Side-chain choices for an antibody Fv against a Brix domain-containing protein

The site on this Brix domain-containing protein mixes lysines and arginines with exposed aromatic rings and small polar residues, spread over helices and loops. An antibody Fv covering it has to accommodate all three, and make up for the water it strips from charged and polar groups. All structures and binding effects described here were predicted by computation, and none was measured in a laboratory.

Target sequence: MNVKHLSISNYQDIQKISSSVKIIHLRKFASIKLIKKILKKNSGIEKISLSKYVYTRSNSHVFDFIEDNDIEVSIRNKGPGRPNLLETIRI

Starting Fv: VH: EVQLVQSGAEVKKPGSSVKVSCKASGYTDTGTNISWVRQAPGQGLEWMGEIFRRLGKVYYAQKFQGRVTITADESTSTAYMELSSLRSEDTAVYYCARFTVNPEDLSYWGQGTLVTVSS VL: NFMLTQPHSVSESPGKTVTISCTRSSGSIDDMDVQWYQQRPGSAPTTVIYRYDERASGVPDRFSGSIDSSSNSASLTISGLKTEDEADYYCQSFDENFDSVVFGGGTKLTVL

Modelled complex:
């Protein structure tokens, strides 16, 4: 698979983002501040993936923000199959 | 500043139901998880269940399955917990809480609601 | 669900150091973040430590958290004990297999 992706657990991992990275996996949390820093480093990110755990434990406004930047959100479960569980909740 | 503000104390008879409310004030995030936790006098914390708003799902601890109903009203930023078929051992302080792992947010607890079940 | 086991009570003198353990019964303590709460009588719990070792805002630096993967446990350490530290302390984690929150049984800290 030739698609460049990178896993990020914290703000320090942002320095690992190169211009060739297209997919970011968020291992620990998702926040607007984190997404803004990622996009400042590489505005060409196409997809953000995260676990069900991170998705359900994150502020809902984060996913509205990601969608507003035309970035796909995918939810990965370590089980079989390909989850497509993106929902946008507006407050 | 986010606060979770719960409804007031209640005195109930055995066999009845109670519905406790939990309103988020200040910054509102009804799209995230709200848990309900109870604590009987002199006892530890007991998780009852949690609403996963973005998944449209509610998960209940097995002990409370069938007696507890957790709901939310997005328009008022309020979550509810209803416990039915009350018994004297349901006398406890009931907390709502938001458990988070996000470093920009804190986990938040409501002030607690005392429910007394007496005959 | 896995269990989180804490000692029922601990006590120590002012100025000394106490450590409260939180042992996970199955799976790895590393899998899901651990929080610590302080609860004084008549009050709601408040966060002391989140994500194993991060202090919540306003918590004195004499409170610290740690993890020991070999014993499958997390720990809360309070140095320079003060009488105001007398409270119940709970560890908490998540069980992703059952989409649930897991609490330790709680530890009563007495400062003599």
């Amino acid at each position: 698979m030739n698609v460049k992706h990178l896993s990020i657990s914290n703000y320090q991992d942002i320095q690992k983002i190169s211009s060739s990275v297209k997919i970011i996996h968020l291992r620990k949390f998702a926040s607007i501040k984190l997404i803004k820093k990622i996009l400042k480093k590489n505005s060409g990110i196409e997809k953000i993936s995260l676990s069900k755990y991170v998705y359900t434990r994150s502020n809902s406004h984060v996913f509205d923000f990601i969608e507003d930047n035309d970035i796909e959100v995918s939810i990965r479960n370590k089980g079989p199959g390909r989850p497509n569980l993106l929902e946008t909740i507006r407050i | 500043e986010v606060q979770l503000v719960q409804s007031g104390a209640e005195v109930k008879k055995p066999g009845s139901s109670v519905k406790v409310s939990c309103k988020a004030s200040g910054y509102t995030d009804t799209g995230t998880n709200i848990s309900w936790v109870r604590q009987a006098p002199g006892q530890g914390l007991e998780w009852m269940g949690e609403i996963f708003r973005r998944l449209g799902k509610v998960y209940y601890a097995q002990k409370f399955q069938g007696r507890v109903t957790i709901t939310a009203d997005e328009s008022t930023s309020t979550a509810y917990m209803e416990l039915s078929s009350l018994r004297s051992e349901d006398t406890a302080v009931y907390y709502c809480a938001r458990f988070t792992v996000n470093p920009e947010d804190l986990s938040y607890w409501g002030q607690g609601t005392l429910v007394t079940v007496s005959s | 669900n896995f269990m989180l086991t804490q000692p029922h009570s601990v006590s120590e003198s002012p100025g000394k150091t106490v450590t409260i353990s939180c042992t996970r019964s199955s799976g790895s303590i590393d899998d899901m973040d651990v929080q610590w709460y302080q609860q004084r009588p008549g009050s709601a719990p408040t966060t002391v430590i989140y994500r194993y070792d991060e202090r919540a805002s306003g918590v004195p630096d004499r409170f610290s958290g740690s993890i020991d993967s070999s014993s499958n446990s997390a720990s809360l350490t309070i140095s320079g004990l003060k009488t105001e530290d007398e409270a119940d302390y709970y560890c908490q984690s998540f069980d992703e297999n059952f989409d649930s929150v897991v609490f330790g049984g709680g530890t009563k800290l007495t400062v003599l």

Binder residues are marked HC (heavy chain) or LC (light chain), and unmarked residues belong to the target. Numbering runs sequentially along each chain. Each trial was compared with the parent sequence, meaning the best design up to that point.

The first trial, HC G31D + LC M32G + LC F94Y, left predicted binding about unchanged and was not kept. HC Asp31 only grazed Asn59 and Ser60, while LC Tyr94 lay against Tyr53 and Arg57 as the phenylalanine had. LC Gly32 gave up the methionine's packing on Tyr53. Opposing effects may have cancelled.

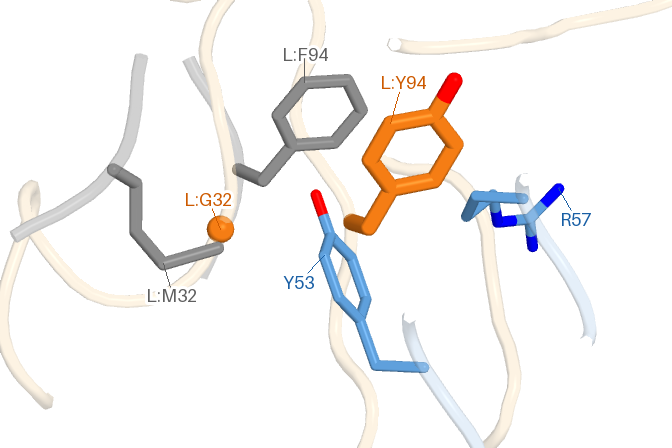
LC F94Y and LC M32G near Tyr53 and Arg57, with old side chains in gray, new ones in orange and target residues in blue. Here and below, any dashes link polar atoms that lie close in one sampled model; the text counts only contacts that most of the models share.

HC Y27M + HC D105F + LC D33G ranked far lower. In the parent sequence, HC Tyr27 hydrogen-bonded to Asn59, HC Asp105 brushed Asn59, and LC Asp33 brushed Lys28 and Tyr53. The variant could not be placed reliably on the target, so there were no new contacts to read, and no single mutation could be blamed.

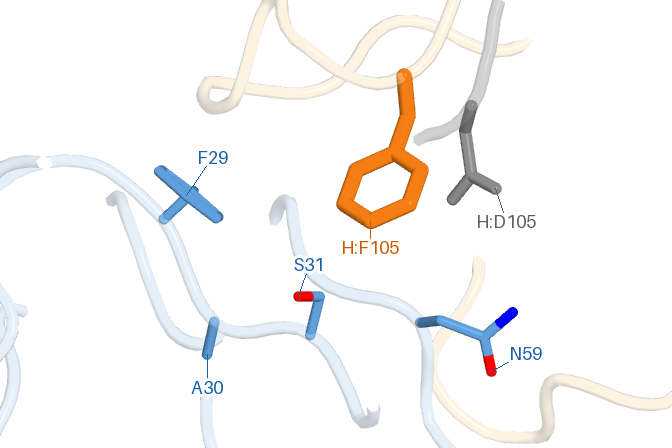
HC D105F, laid onto the parent's pose, with Phe29, Ala30, Ser31 and Asn59.

With HC N33S, in CDR-H1, predicted binding stayed about the same. The asparagine had hydrogen-bonded to the Thr56 backbone, whereas the shorter serine scarcely reached Thr56 and Arg57. That bond apparently contributed little, and the parent sequence stood.

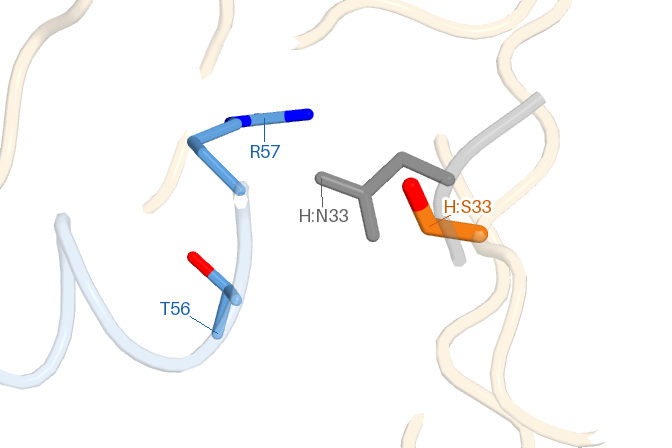
HC N33S beside Thr56 and Arg57.

HC V101I, in CDR-H3, also ranked level with the parent sequence and was set aside. Valine had rested against Tyr53, and isoleucine extended that contact to Phe29, Val54 and Arg57. Touching more residues brought no evident benefit.

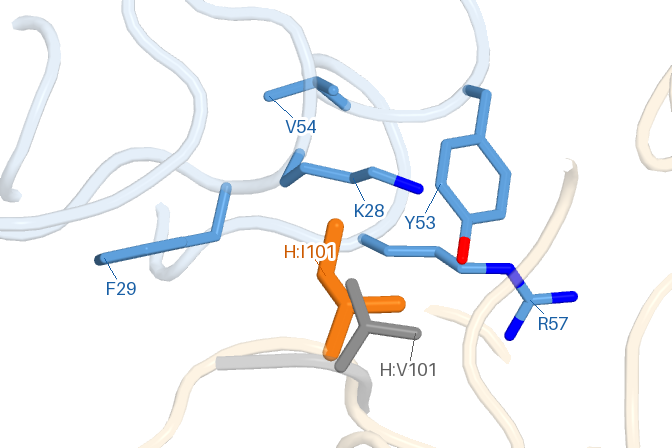
HC V101I among Lys28, Phe29, Tyr53, Val54 and Arg57.

LC F94Y on its own was predicted to improve binding and was carried forward. Either ring at this CDR-L3 position packed against Tyr53 and Arg57. Elsewhere, LC Arg51 gained contact with Lys28, and HC Asn102 lost its hydrogen bond to the Ala30 backbone. A hydroxyl may suit these partly polar surroundings, but the contacts did not clearly explain the gain. The result suggested that the accompanying mutations had masked it in the first trial.

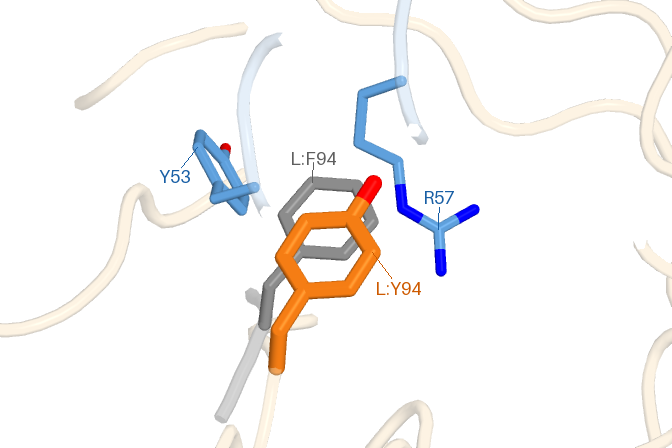
LC F94Y with Tyr53 and Arg57.

Predicted binding was weaker with HC R54T. This CDR-H2 arginine had hydrogen-bonded to Tyr55, leaned on Ser60 and formed a salt bridge with Asp64. Threonine kept only the Ser60 contact, the pose shifted, and HC Asp29 lost its hydrogen bonds to Ser60. Arginine's reach and charge probably both mattered.

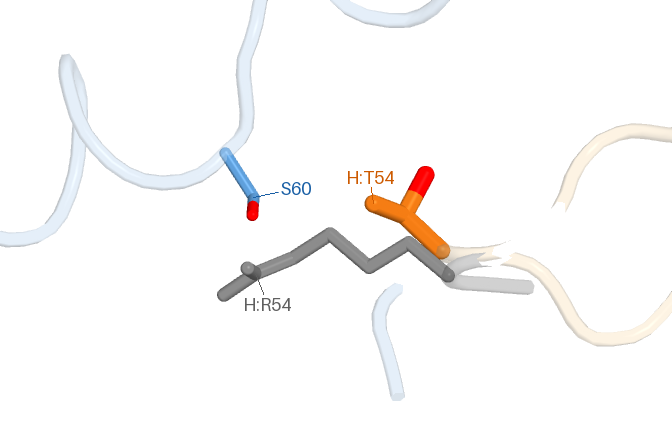
HC R54T near Ser60, with the parent laid onto the new pose.

HC D29K, a charge reversal in CDR-H1, ranked lower. Aspartate had sat against Asn59 and hydrogen-bonded to both the backbone and side chain of Ser60. Lysine, whose charged amine cannot accept hydrogen bonds, made only a glancing contact with Asp64.

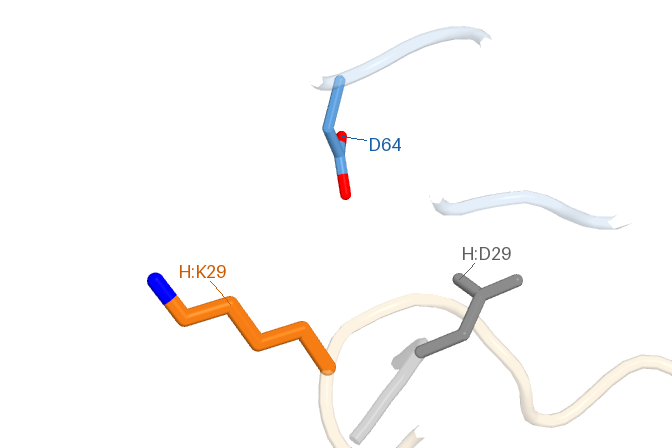
HC D29K near Asp64, with the parent laid onto the new pose.

LC M32Q left predicted binding essentially unchanged, so methionine stayed. Glutamine, similarly long and flexible, preserved this CDR-L1 position's packing against Tyr53, although HC Asp29 lost its bond to the Ser60 backbone and LC Arg51 its contact with Lys28. Some polarity seemed tolerable here.

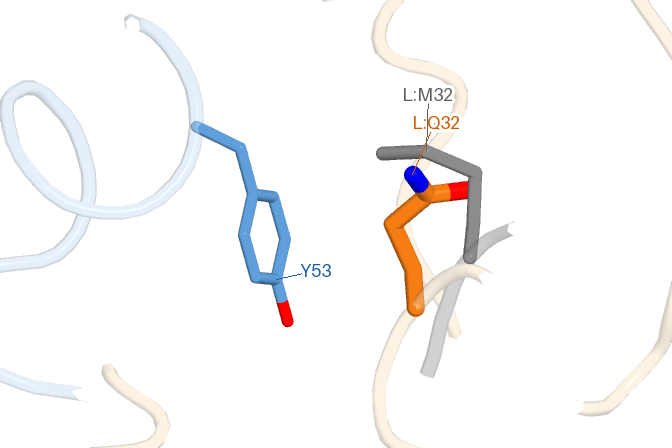
LC M32Q beside Tyr53.

LC Y94G was predicted to impair binding severely. The tyrosine had lain against both Tyr53 and Arg57, and without it no dependable pose emerged. Glycine probably left a gap in the interface and may also have loosened the loop.

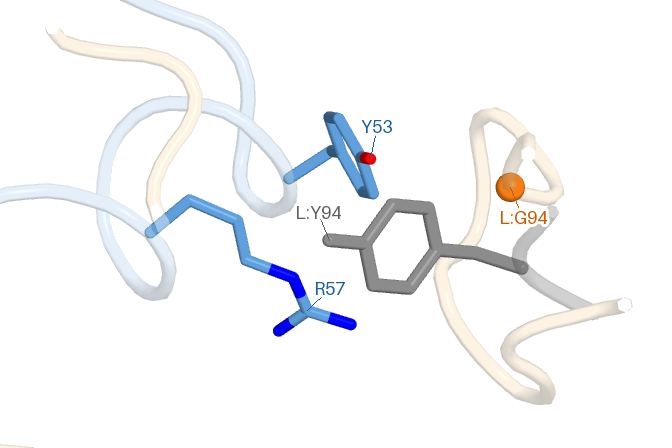
LC Y94G with Tyr53 and Arg57.

HC D29S reduced predicted binding. Serine only skimmed His61 and reproduced none of the aspartate's contacts with Asn59 and Ser60. HC Asn102 regained its bond to Ala30, while LC Arg51 lost its packing on Lys28. Since a small neutral residue and a long positive one both ranked lower, the missing carboxylate was the likely common cause.

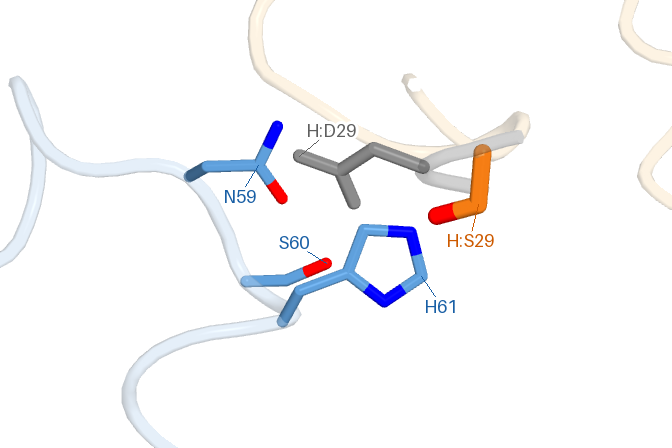
HC D29S near Asn59, Ser60 and His61.

HC N33S + HC N102D + LC V101D ranked far higher and became the parent sequence. All three original residues had made only marginal contact in the preceding parent. In a shifted pose, HC Ser33 formed a backbone-to-backbone hydrogen bond with Thr56, HC Asp102 settled against Ser31, and LC Asp101 made a salt bridge with Arg57. Further packing appeared on Lys52, Tyr55 and Arg57, while HC Glu104 lost its hydrogen bonds to Tyr11 and Ser31. Pairing a carboxylate with Arg57 is an appealing explanation, but only HC N33S had been tried alone, on an earlier parent, so the credit belonged to the set.

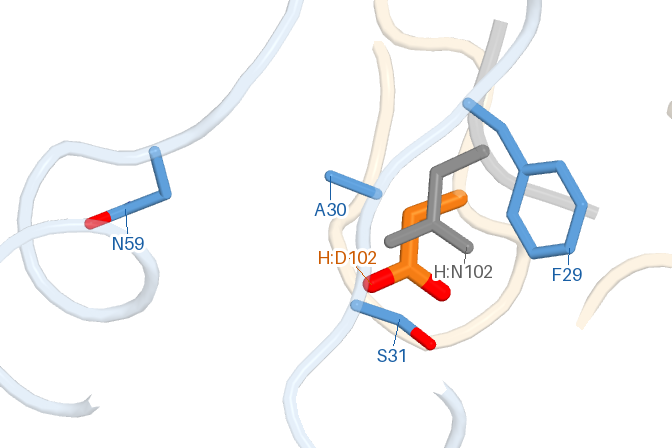
HC N102D with Phe29, Ala30, Ser31 and Asn59.

For HC R54A + LC D30E + LC D99Y, predicted binding was much weaker. HC Ala54 lost the arginine's packing against Tyr55 and Phe63, LC Glu30 lacked the earlier backbone hydrogen bond to Lys28, and LC Tyr99 exchanged a salt bridge with Lys52 for a faint contact with Asn77. LC Asp31 also let go of Arg27. The cost could not be divided among the three mutations.

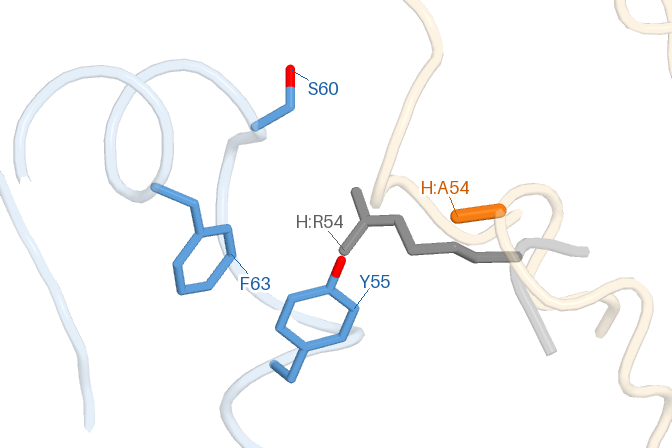
HC R54A with Tyr55, Ser60 and Phe63.

LC M32Y ranked lower. Tyrosine still packed against Tyr53, but neighboring LC Asp31 lost its salt bridge with Arg27 and its backbone hydrogen bonds to Arg27 and Lys28. Given that glutamine had been tolerated, the bulky, rigid ring may have displaced this stretch of CDR-L1.

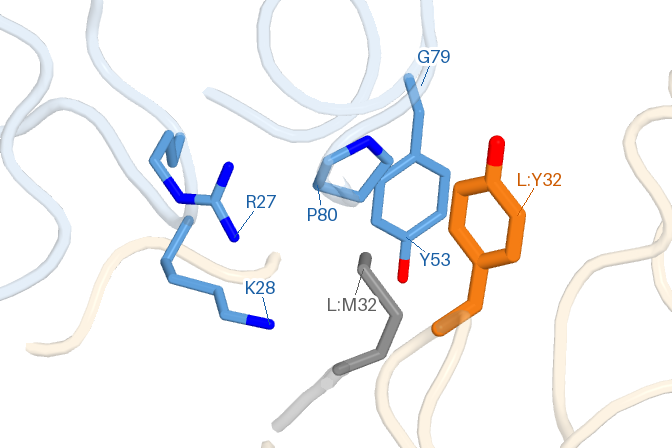
LC M32Y with Arg27, Lys28, Tyr53, Gly79 and Pro80.

HC F52A, in CDR-H2, gave stronger predicted binding and was kept. Phenylalanine had touched Tyr55 and Thr56, and alanine retained only Thr56. However, HC Leu55 gained packing on Lys52 and Thr56, and the HC Ser33 side chain found the Thr56 backbone, while HC Tyr59 and HC Phe99 lost their packing on Lys52 and Arg57, respectively. Removing the ring plausibly let its neighbors fit more closely around Thr56.

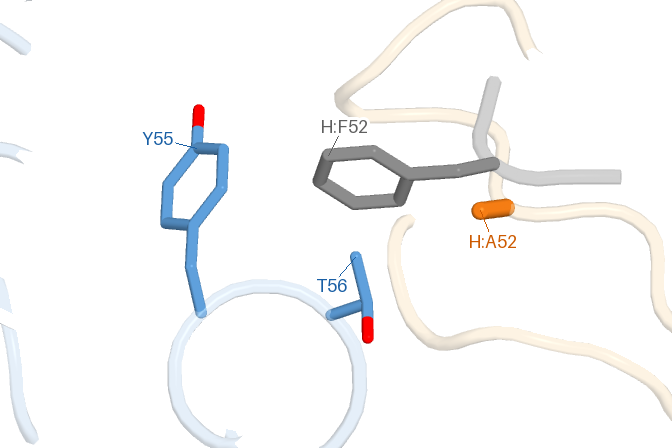
HC F52A beside Tyr55 and Thr56.

HC T28I + HC T32I + HC S33A ranked about the same and was not adopted. HC position 28 made no consistent target contact with either residue. HC Ile32 added Ser58 and Asn59 to the threonine's contact with Arg57. HC Ala33 kept the backbone-to-backbone bond with Thr56 but lost the one made by serine's hydroxyl, perhaps offsetting the extra packing.

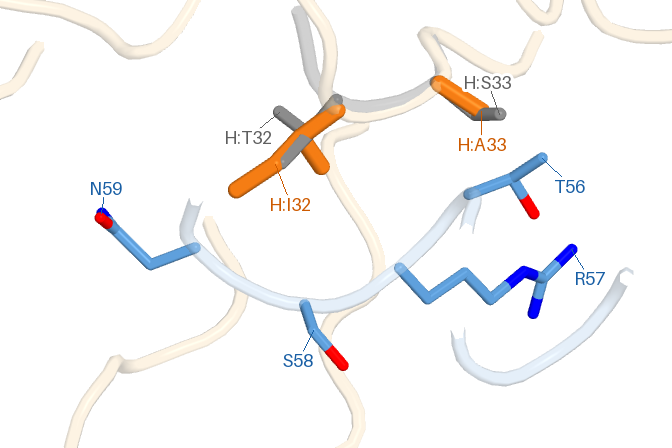
HC T32I and HC S33A with Thr56, Arg57, Ser58 and Asn59.

The best design overall therefore carried HC N33S + HC F52A + HC N102D + LC F94Y + LC V101D. It ranked far higher than the starting Fv, and its interface was predicted with confidence.

Final Fv: VH: EVQLVQSGAEVKKPGSSVKVSCKASGYTDTGTSISWVRQAPGQGLEWMGEIARRLGKVYYAQKFQGRVTITADESTSTAYMELSSLRSEDTAVYYCARFTVDPEDLSYWGQGTLVTVSS VL: NFMLTQPHSVSESPGKTVTISCTRSSGSIDDMDVQWYQQRPGSAPTTVIYRYDERASGVPDRFSGSIDSSSNSASLTISGLKTEDEADYYCQSYDENFDSDVFGGGTKLTVL

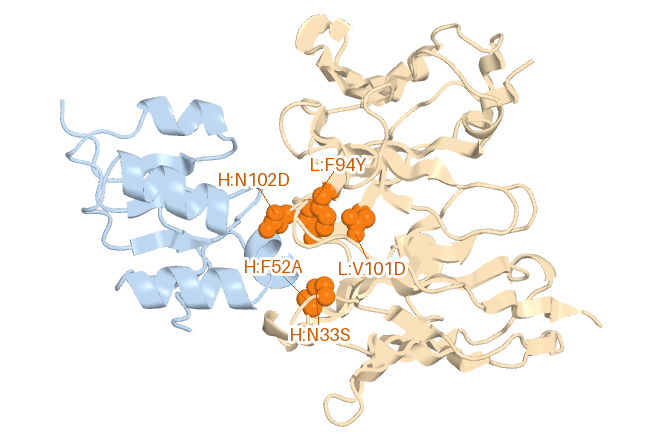
The whole final complex, with the target in pale blue, the binder in pale orange and side chains that differ from the start as orange spheres.

Taken together, the predictions favored a binder that met this target's positive charges with carboxylates. In the final model, HC Glu50 and LC Asp101 paired with Arg57, LC Asp99 with Lys52, LC Asp31 and LC Glu96 with Arg27, and LC Asp33 with Lys28, although none of these pairs was tested alone. Single mutations gave firmer support to an aromatic ring at LC 94, preferably tyrosine, against Tyr53 and Arg57, an aspartate at HC 29 to hydrogen-bond with Ser60, and an arginine at HC 54 reaching Tyr55.

The predictions also preferred a small side chain at HC 52 beside Thr56 and a flexible one, methionine or glutamine, at LC 32 against Tyr53. They argued against bulky rings at those two positions, and against removing the LC 94 ring, shortening HC Arg54 or replacing the HC Asp29 carboxylate.